# Antibody loops against a frog methyltransferase domain

The target is a methyltransferase type 11 domain-containing protein from the frog group Hyloidea, and the sequence may cover just one domain of it. The binding site is mostly helical, with nearby loops and strands contributing, and it mixes charged side chains with hydrophobic ones.

Target sequence: MTEPIDLPPADCIINVCLLDIISNDQDDFIRNLRKFSKLLKPGGHFIFIGLLGITCFTLHKEKFHMLTYNEDFVRKAFIGEGFTIDFCEVKKRTAESDLTDYKGVIFIAAHKQK

Starting antibody Fv: VH: QVQLVQSGAEVKKPGSSVKVSCKASGGFSDRNIASWVRQAPGQGLEWMGWINPATGATNYAQKFQGRVIITADESSNTAYMELNSLKSEDTAVYYCAKIFFFDPPYLDDDDLPDMNIWGQGTMVTVSS VL: DIVLTQTPLSLPVSLGDQASISCRSSQSLANEFGENALHWYLQKPGQSPKLLIYKASNRFSGVPDRFSGSGSGTDFTLKISRVEAEDLGVYFCSQDKYGEPITFGAGTKLELK

All structures and binding effects described here are computed, and none has been measured. H: and L: mark the antibody's heavy and light chains, and residues without a prefix belong to the target. Numbering runs sequentially along each chain. Each candidate is made from, and compared with, the best design so far, called the working design.

## CDR-H3 and CDR-L3

What happens when H:F102Q is combined with L:Y98R? The pair is predicted to be strongly deleterious. In the starting design, H:F102 in CDR-H3 rests against I30, F73, K76 and A77, while L:Y98 in CDR-L3 lies on E71 and R75. The candidate cannot be placed reliably on the target. Glutamine probably suits the hydrophobic patch poorly, and arginine could be repelled by R75, but the two effects cannot be separated.

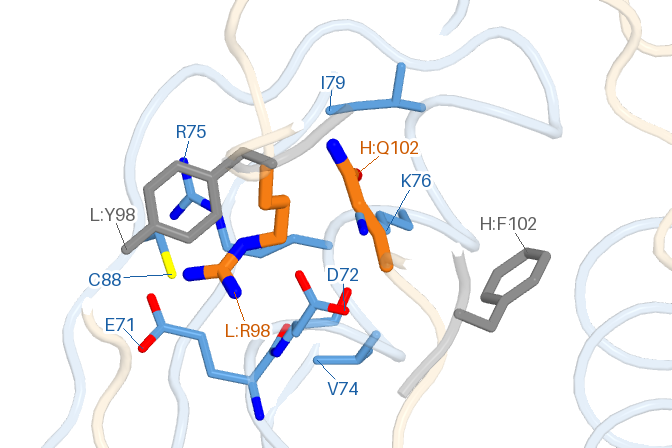
L:Y98R and H:F102Q, laid onto the earlier pose near E71, R75 and K76, with old side chains gray, new ones orange and target residues blue. In every panel, a dashed line is a polar contact in that particular model; the discussion ignores those that don't recur across predictions.

How do H:F101T, H:Y106H and L:G99A fare together? They are predicted to be deleterious. Beforehand, the H:F101 backbone hydrogen-bonds to K76, H:Y106 spreads over Q26, T68, Y69 and N70, and L:G99 only grazes K76. Again no dependable pose emerges. Shrinking the aromatic side chains may cost packing or alter the shape of CDR-H3, though no single replacement can be blamed.

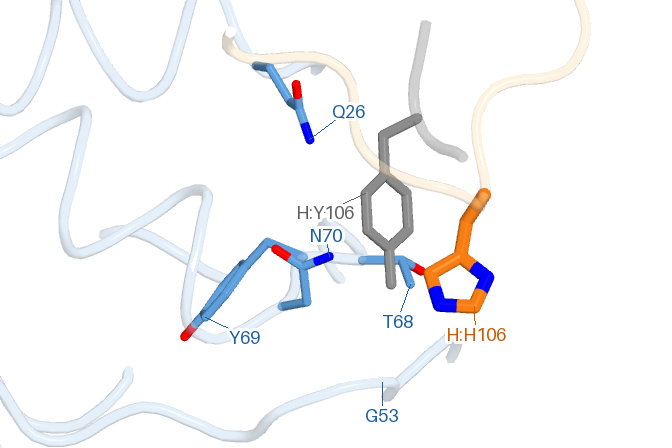
H:Y106H with Q26, T68, Y69 and N70.

What does H:F102Y do alone? This replacement is predicted to be beneficial, and the candidate becomes the working design. Tyrosine keeps the ring against I30, F73, K76 and A77. Elsewhere, H:I33 meets G80 and H:D103 meets D72, while H:R31 stops packing against Q26. The added hydroxyl makes no evident hydrogen bond, so the gain may come from a small adjustment in how the loops sit.

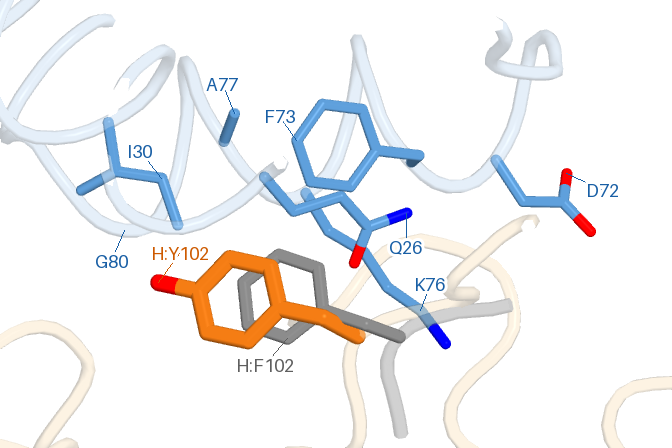
H:F102Y with I30, F73, K76 and A77.

## CDR-L1, CDR-H1 and their neighbors

What follows from L:E32H, L:K97L and L:G99W? The set is predicted to be neutral and is not kept. In CDR-L1, histidine removes a negative charge near E71, hydrogen-bonds to that residue and packs against it and V90. In CDR-L3, L:W99 leans on K76, and L:L97 stays as marginal as the lysine was. However, the heavy chain loses contacts with R34, G80 and K76, which may cancel the light chain's gains.

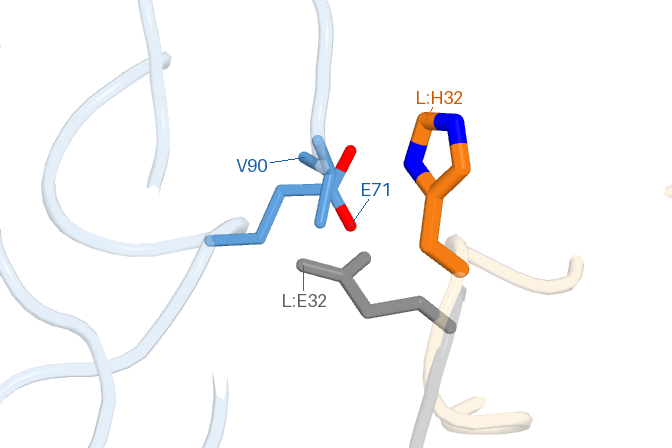
L:E32H with E71 and V90, the old binder laid onto the new pose.

How does the pairing of H:R31Y and L:N31D turn out? It is predicted to be beneficial, and both replacements are carried forward. In CDR-H1, arginine's salt bridge to D27, hydrogen bond to Q26 and packing on I30 give way to a tyrosine resting on D27. In CDR-L1, asparagine only skims N70 and D72, whereas aspartate packs against N70 and hydrogen-bonds to it. L:Y98 also gains hydrogen bonds to E71 and, through its backbone, D72. A better-seated light chain may outweigh the lost salt bridge, but neither replacement is tested alone.

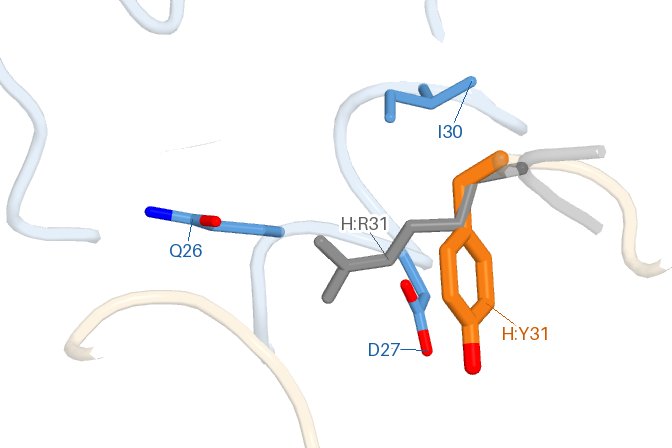
H:R31Y with Q26, D27 and I30.

## The bases and flanks of the loops

What is the effect of H:N116H, at the base of CDR-H3? The prediction is that it is deleterious. Neither side chain makes lasting contact with the target. H:P105 moves onto Q26 and H:Y106 leaves T68, which hints at a shift in the loop, but the contacts offer no clear explanation.

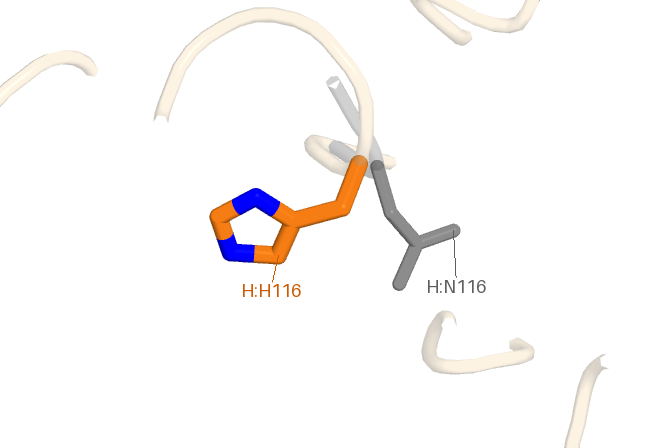
H:N116H, with no target residue close enough to draw.

And H:L107V, in the same loop? This one is predicted to be neutral, so leucine stays. Leucine just brushes Q26, and the shorter valine has no persistent contact. L:E32 also loses its packing against the target's L52. Neither contact appears to contribute much.

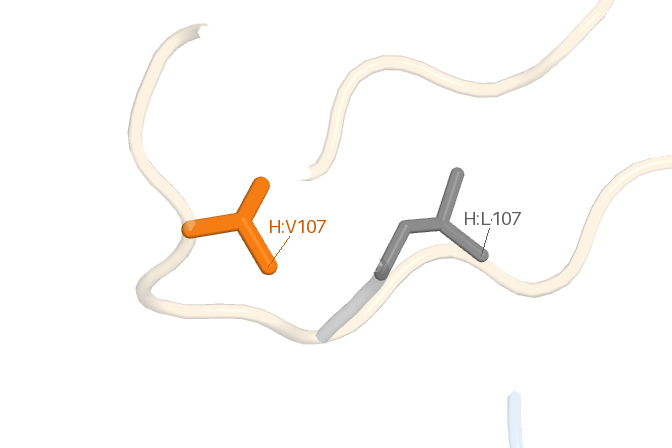
H:L107V, with the old binder laid onto the new pose and no target residue close enough to draw.

What does L:A37S do in CDR-L1? It too is predicted to be neutral and is set aside. Alanine has no regular contact, and serine comes only to the fringe of D72 and K76, without a hydrogen bond to either. L:E32 again parts from the target's L52.

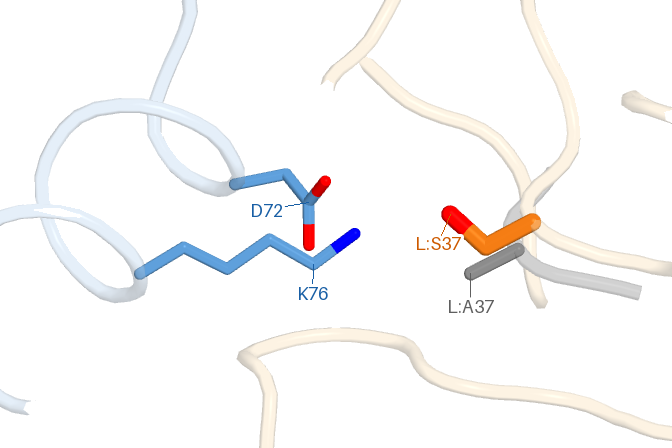
L:A37S with D72 and K76.

What if L:A37S is joined by H:F101L and L:I102Y? The combination is predicted to be beneficial, and all three enter the working design. H:L101 packs against K76 in place of the earlier backbone hydrogen bond, plausibly using the hydrocarbon stretch of the lysine. L:S37 grazes D72, and L:Y102, like the isoleucine, has no sustained target contact. H:Y31 gains a hydrogen bond to D27, and H:T55 bonds to the G80 backbone and packs against E81, while H:D30 lets go of R34 and H:W50 leaves G80. Since L:A37S alone is neutral, the gain probably involves one or both of its partners.

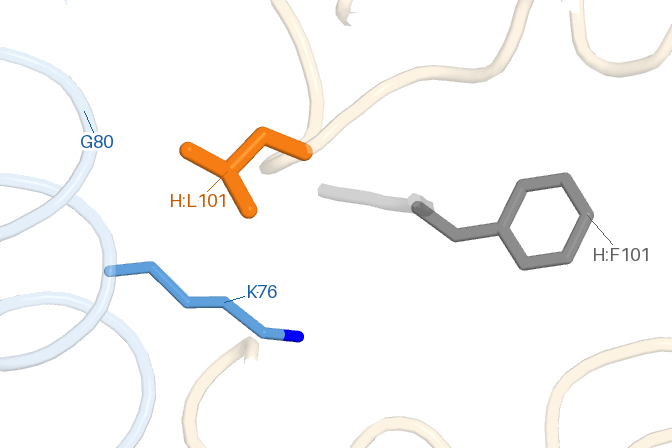
H:F101L with K76 and G80, the old binder laid onto the new pose.

How do H:T58L and H:Y106D compare with this working design? They are predicted to be neutral and are not adopted. Position H:58 in CDR-H2 hydrogen-bonds to Q113 through its backbone, which leucine does as well as threonine. H:Y106 by now only skirts D25, so little seems lost when aspartate loses touch with the target. A position's importance can change as the modelled pose evolves.

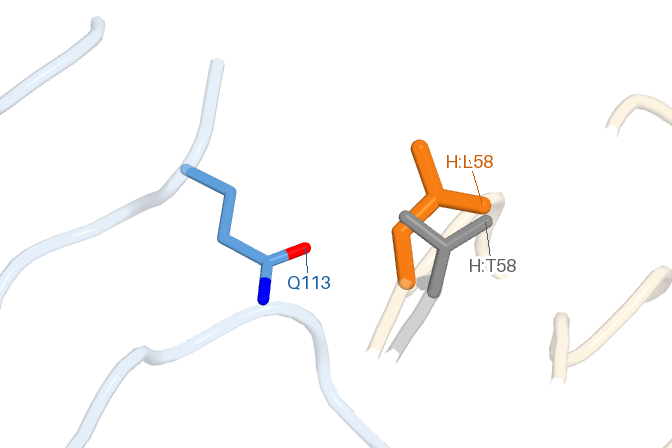
H:T58L with Q113.

## Around I30, N70 and I79

What comes of H:Y102K? It is predicted to be strongly deleterious. Tyrosine sits against I30, F73 and K76, and with lysine no trustworthy pose is found. This lone replacement suggests that the patch needs a broad, uncharged ring, and that a flexible positive side chain beside K76 is a poor substitute. That reading also fits the results with phenylalanine and glutamine.

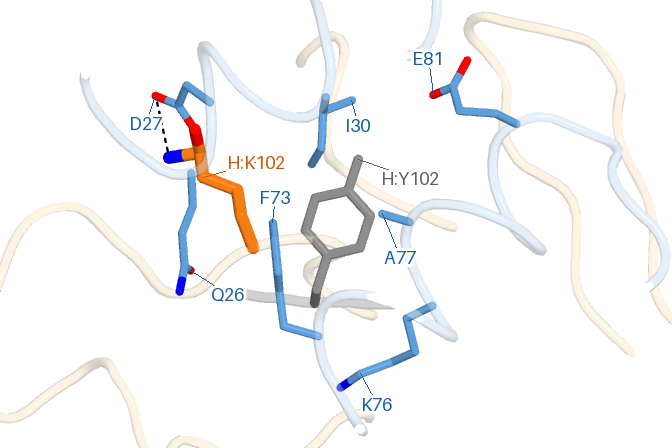
H:Y102K with I30, F73 and K76.

How does the design respond to L:D31N with L:Y98F? These are predicted to be strongly deleterious together. L:D31 hydrogen-bonds to N70, while L:Y98 bonds to E71 and D72 and packs along both and R75. The candidate has no reliable pose. Removing the aspartate's charge and the tyrosine's hydroxyl may undo this polar network. The starting design holds a pose with L:N31, which casts some suspicion on L:Y98F, but that is a different background.

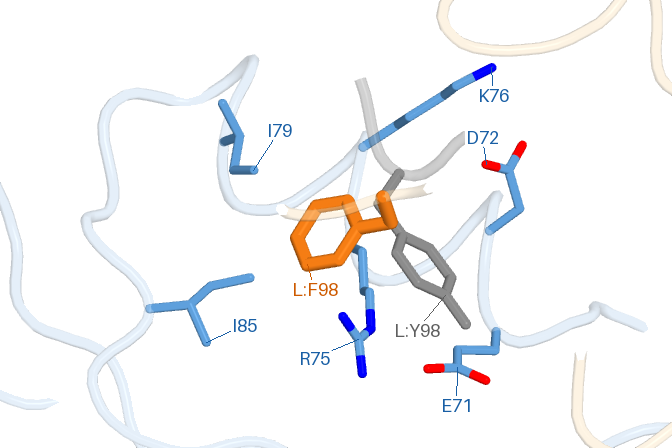
L:Y98F with E71, D72 and R75.

What about H:N59G with L:F33R? A strongly deleterious effect is predicted. H:N59 in CDR-H2 has only glancing contact with I79 and Q113, and glycine loses that. L:F33 in CDR-L1 covers T68, Y69 and N70, whereas arginine scarcely reaches N70. L:D31 also loses its packing on N70, and L:Y98 loses its hydrogen bond to E71 and packing on D72. The ring may brace this whole region, although added flexibility from glycine could also matter.

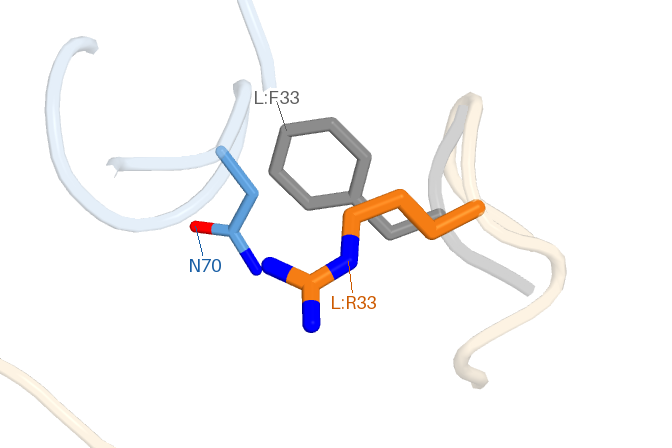
L:F33R with N70, the old binder laid onto the new pose.

What results from H:P105D, L:G99A and L:E100H? This candidate is predicted to be strongly deleterious. H:P105 rests on D27, but aspartate does not stay in contact. L:A99 packs against K76 and I79, and L:H100 keeps glutamate's contact with I79. Although the heavy chain gains contacts with R31, G80 and E81, H:Y102 leaves F73 and H:T55 loses G80 and E81. Trading a rigid proline for an acid near D27 may displace CDR-H3, but the light-chain replacements could share responsibility.

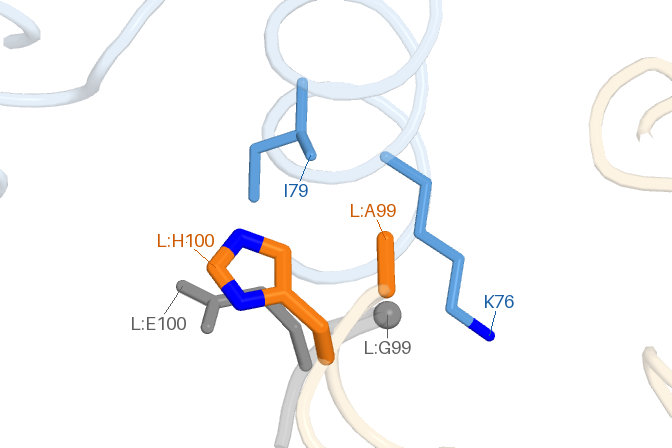
L:G99A and L:E100H with K76 and I79.

## The whole interface

The best design carries H:R31Y, H:F101L, H:F102Y, L:N31D, L:A37S and L:I102Y. It is predicted to bind far better than the start, and its modelled interface is confident.

Final sequence: VH: QVQLVQSGAEVKKPGSSVKVSCKASGGFSDYNIASWVRQAPGQGLEWMGWINPATGATNYAQKFQGRVIITADESSNTAYMELNSLKSEDTAVYYCAKIFLYDPPYLDDDDLPDMNIWGQGTMVTVSS VL: DIVLTQTPLSLPVSLGDQASISCRSSQSLADEFGENSLHWYLQKPGQSPKLLIYKASNRFSGVPDRFSGSGSGTDFTLKISRVEAEDLGVYFCSQDKYGEPYTFGAGTKLELK

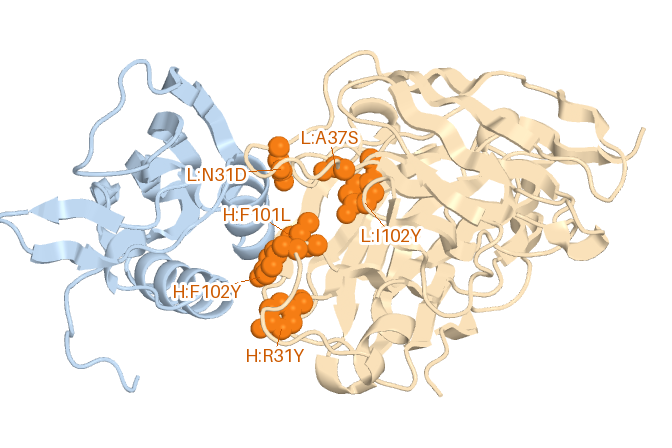
The final complex, with the target pale blue, the binder pale orange and side chains that differ from the start shown as orange spheres.

The clearest preference in the predictions is for an aromatic ring at H:102 against I30, F73 and K76, with tyrosine ahead of phenylalanine. Evidence from combined replacements also favors a light chain that grips the stretch from T68 to R75, with a ring at L:33, aspartate at L:31 and tyrosine at L:98. Around K76, the favored design offers leucine at H:101 and a salt bridge from L:D96. At the edges, H:Y31 and H:P105 meet D27, and CDR-H2 lies along I79, G80 and E81, with H:N52 and H:T55 hydrogen-bonding to the G80 backbone.

The predictions argue against lysine at H:102 and histidine at H:116. Less certainly, they disfavor glutamine at H:102, arginine at L:33 or L:98, losing the L:Y98 hydroxyl, and an acid at H:105. Positions H:58 and H:107 appear more tolerant, as does H:106 once it has moved to the rim.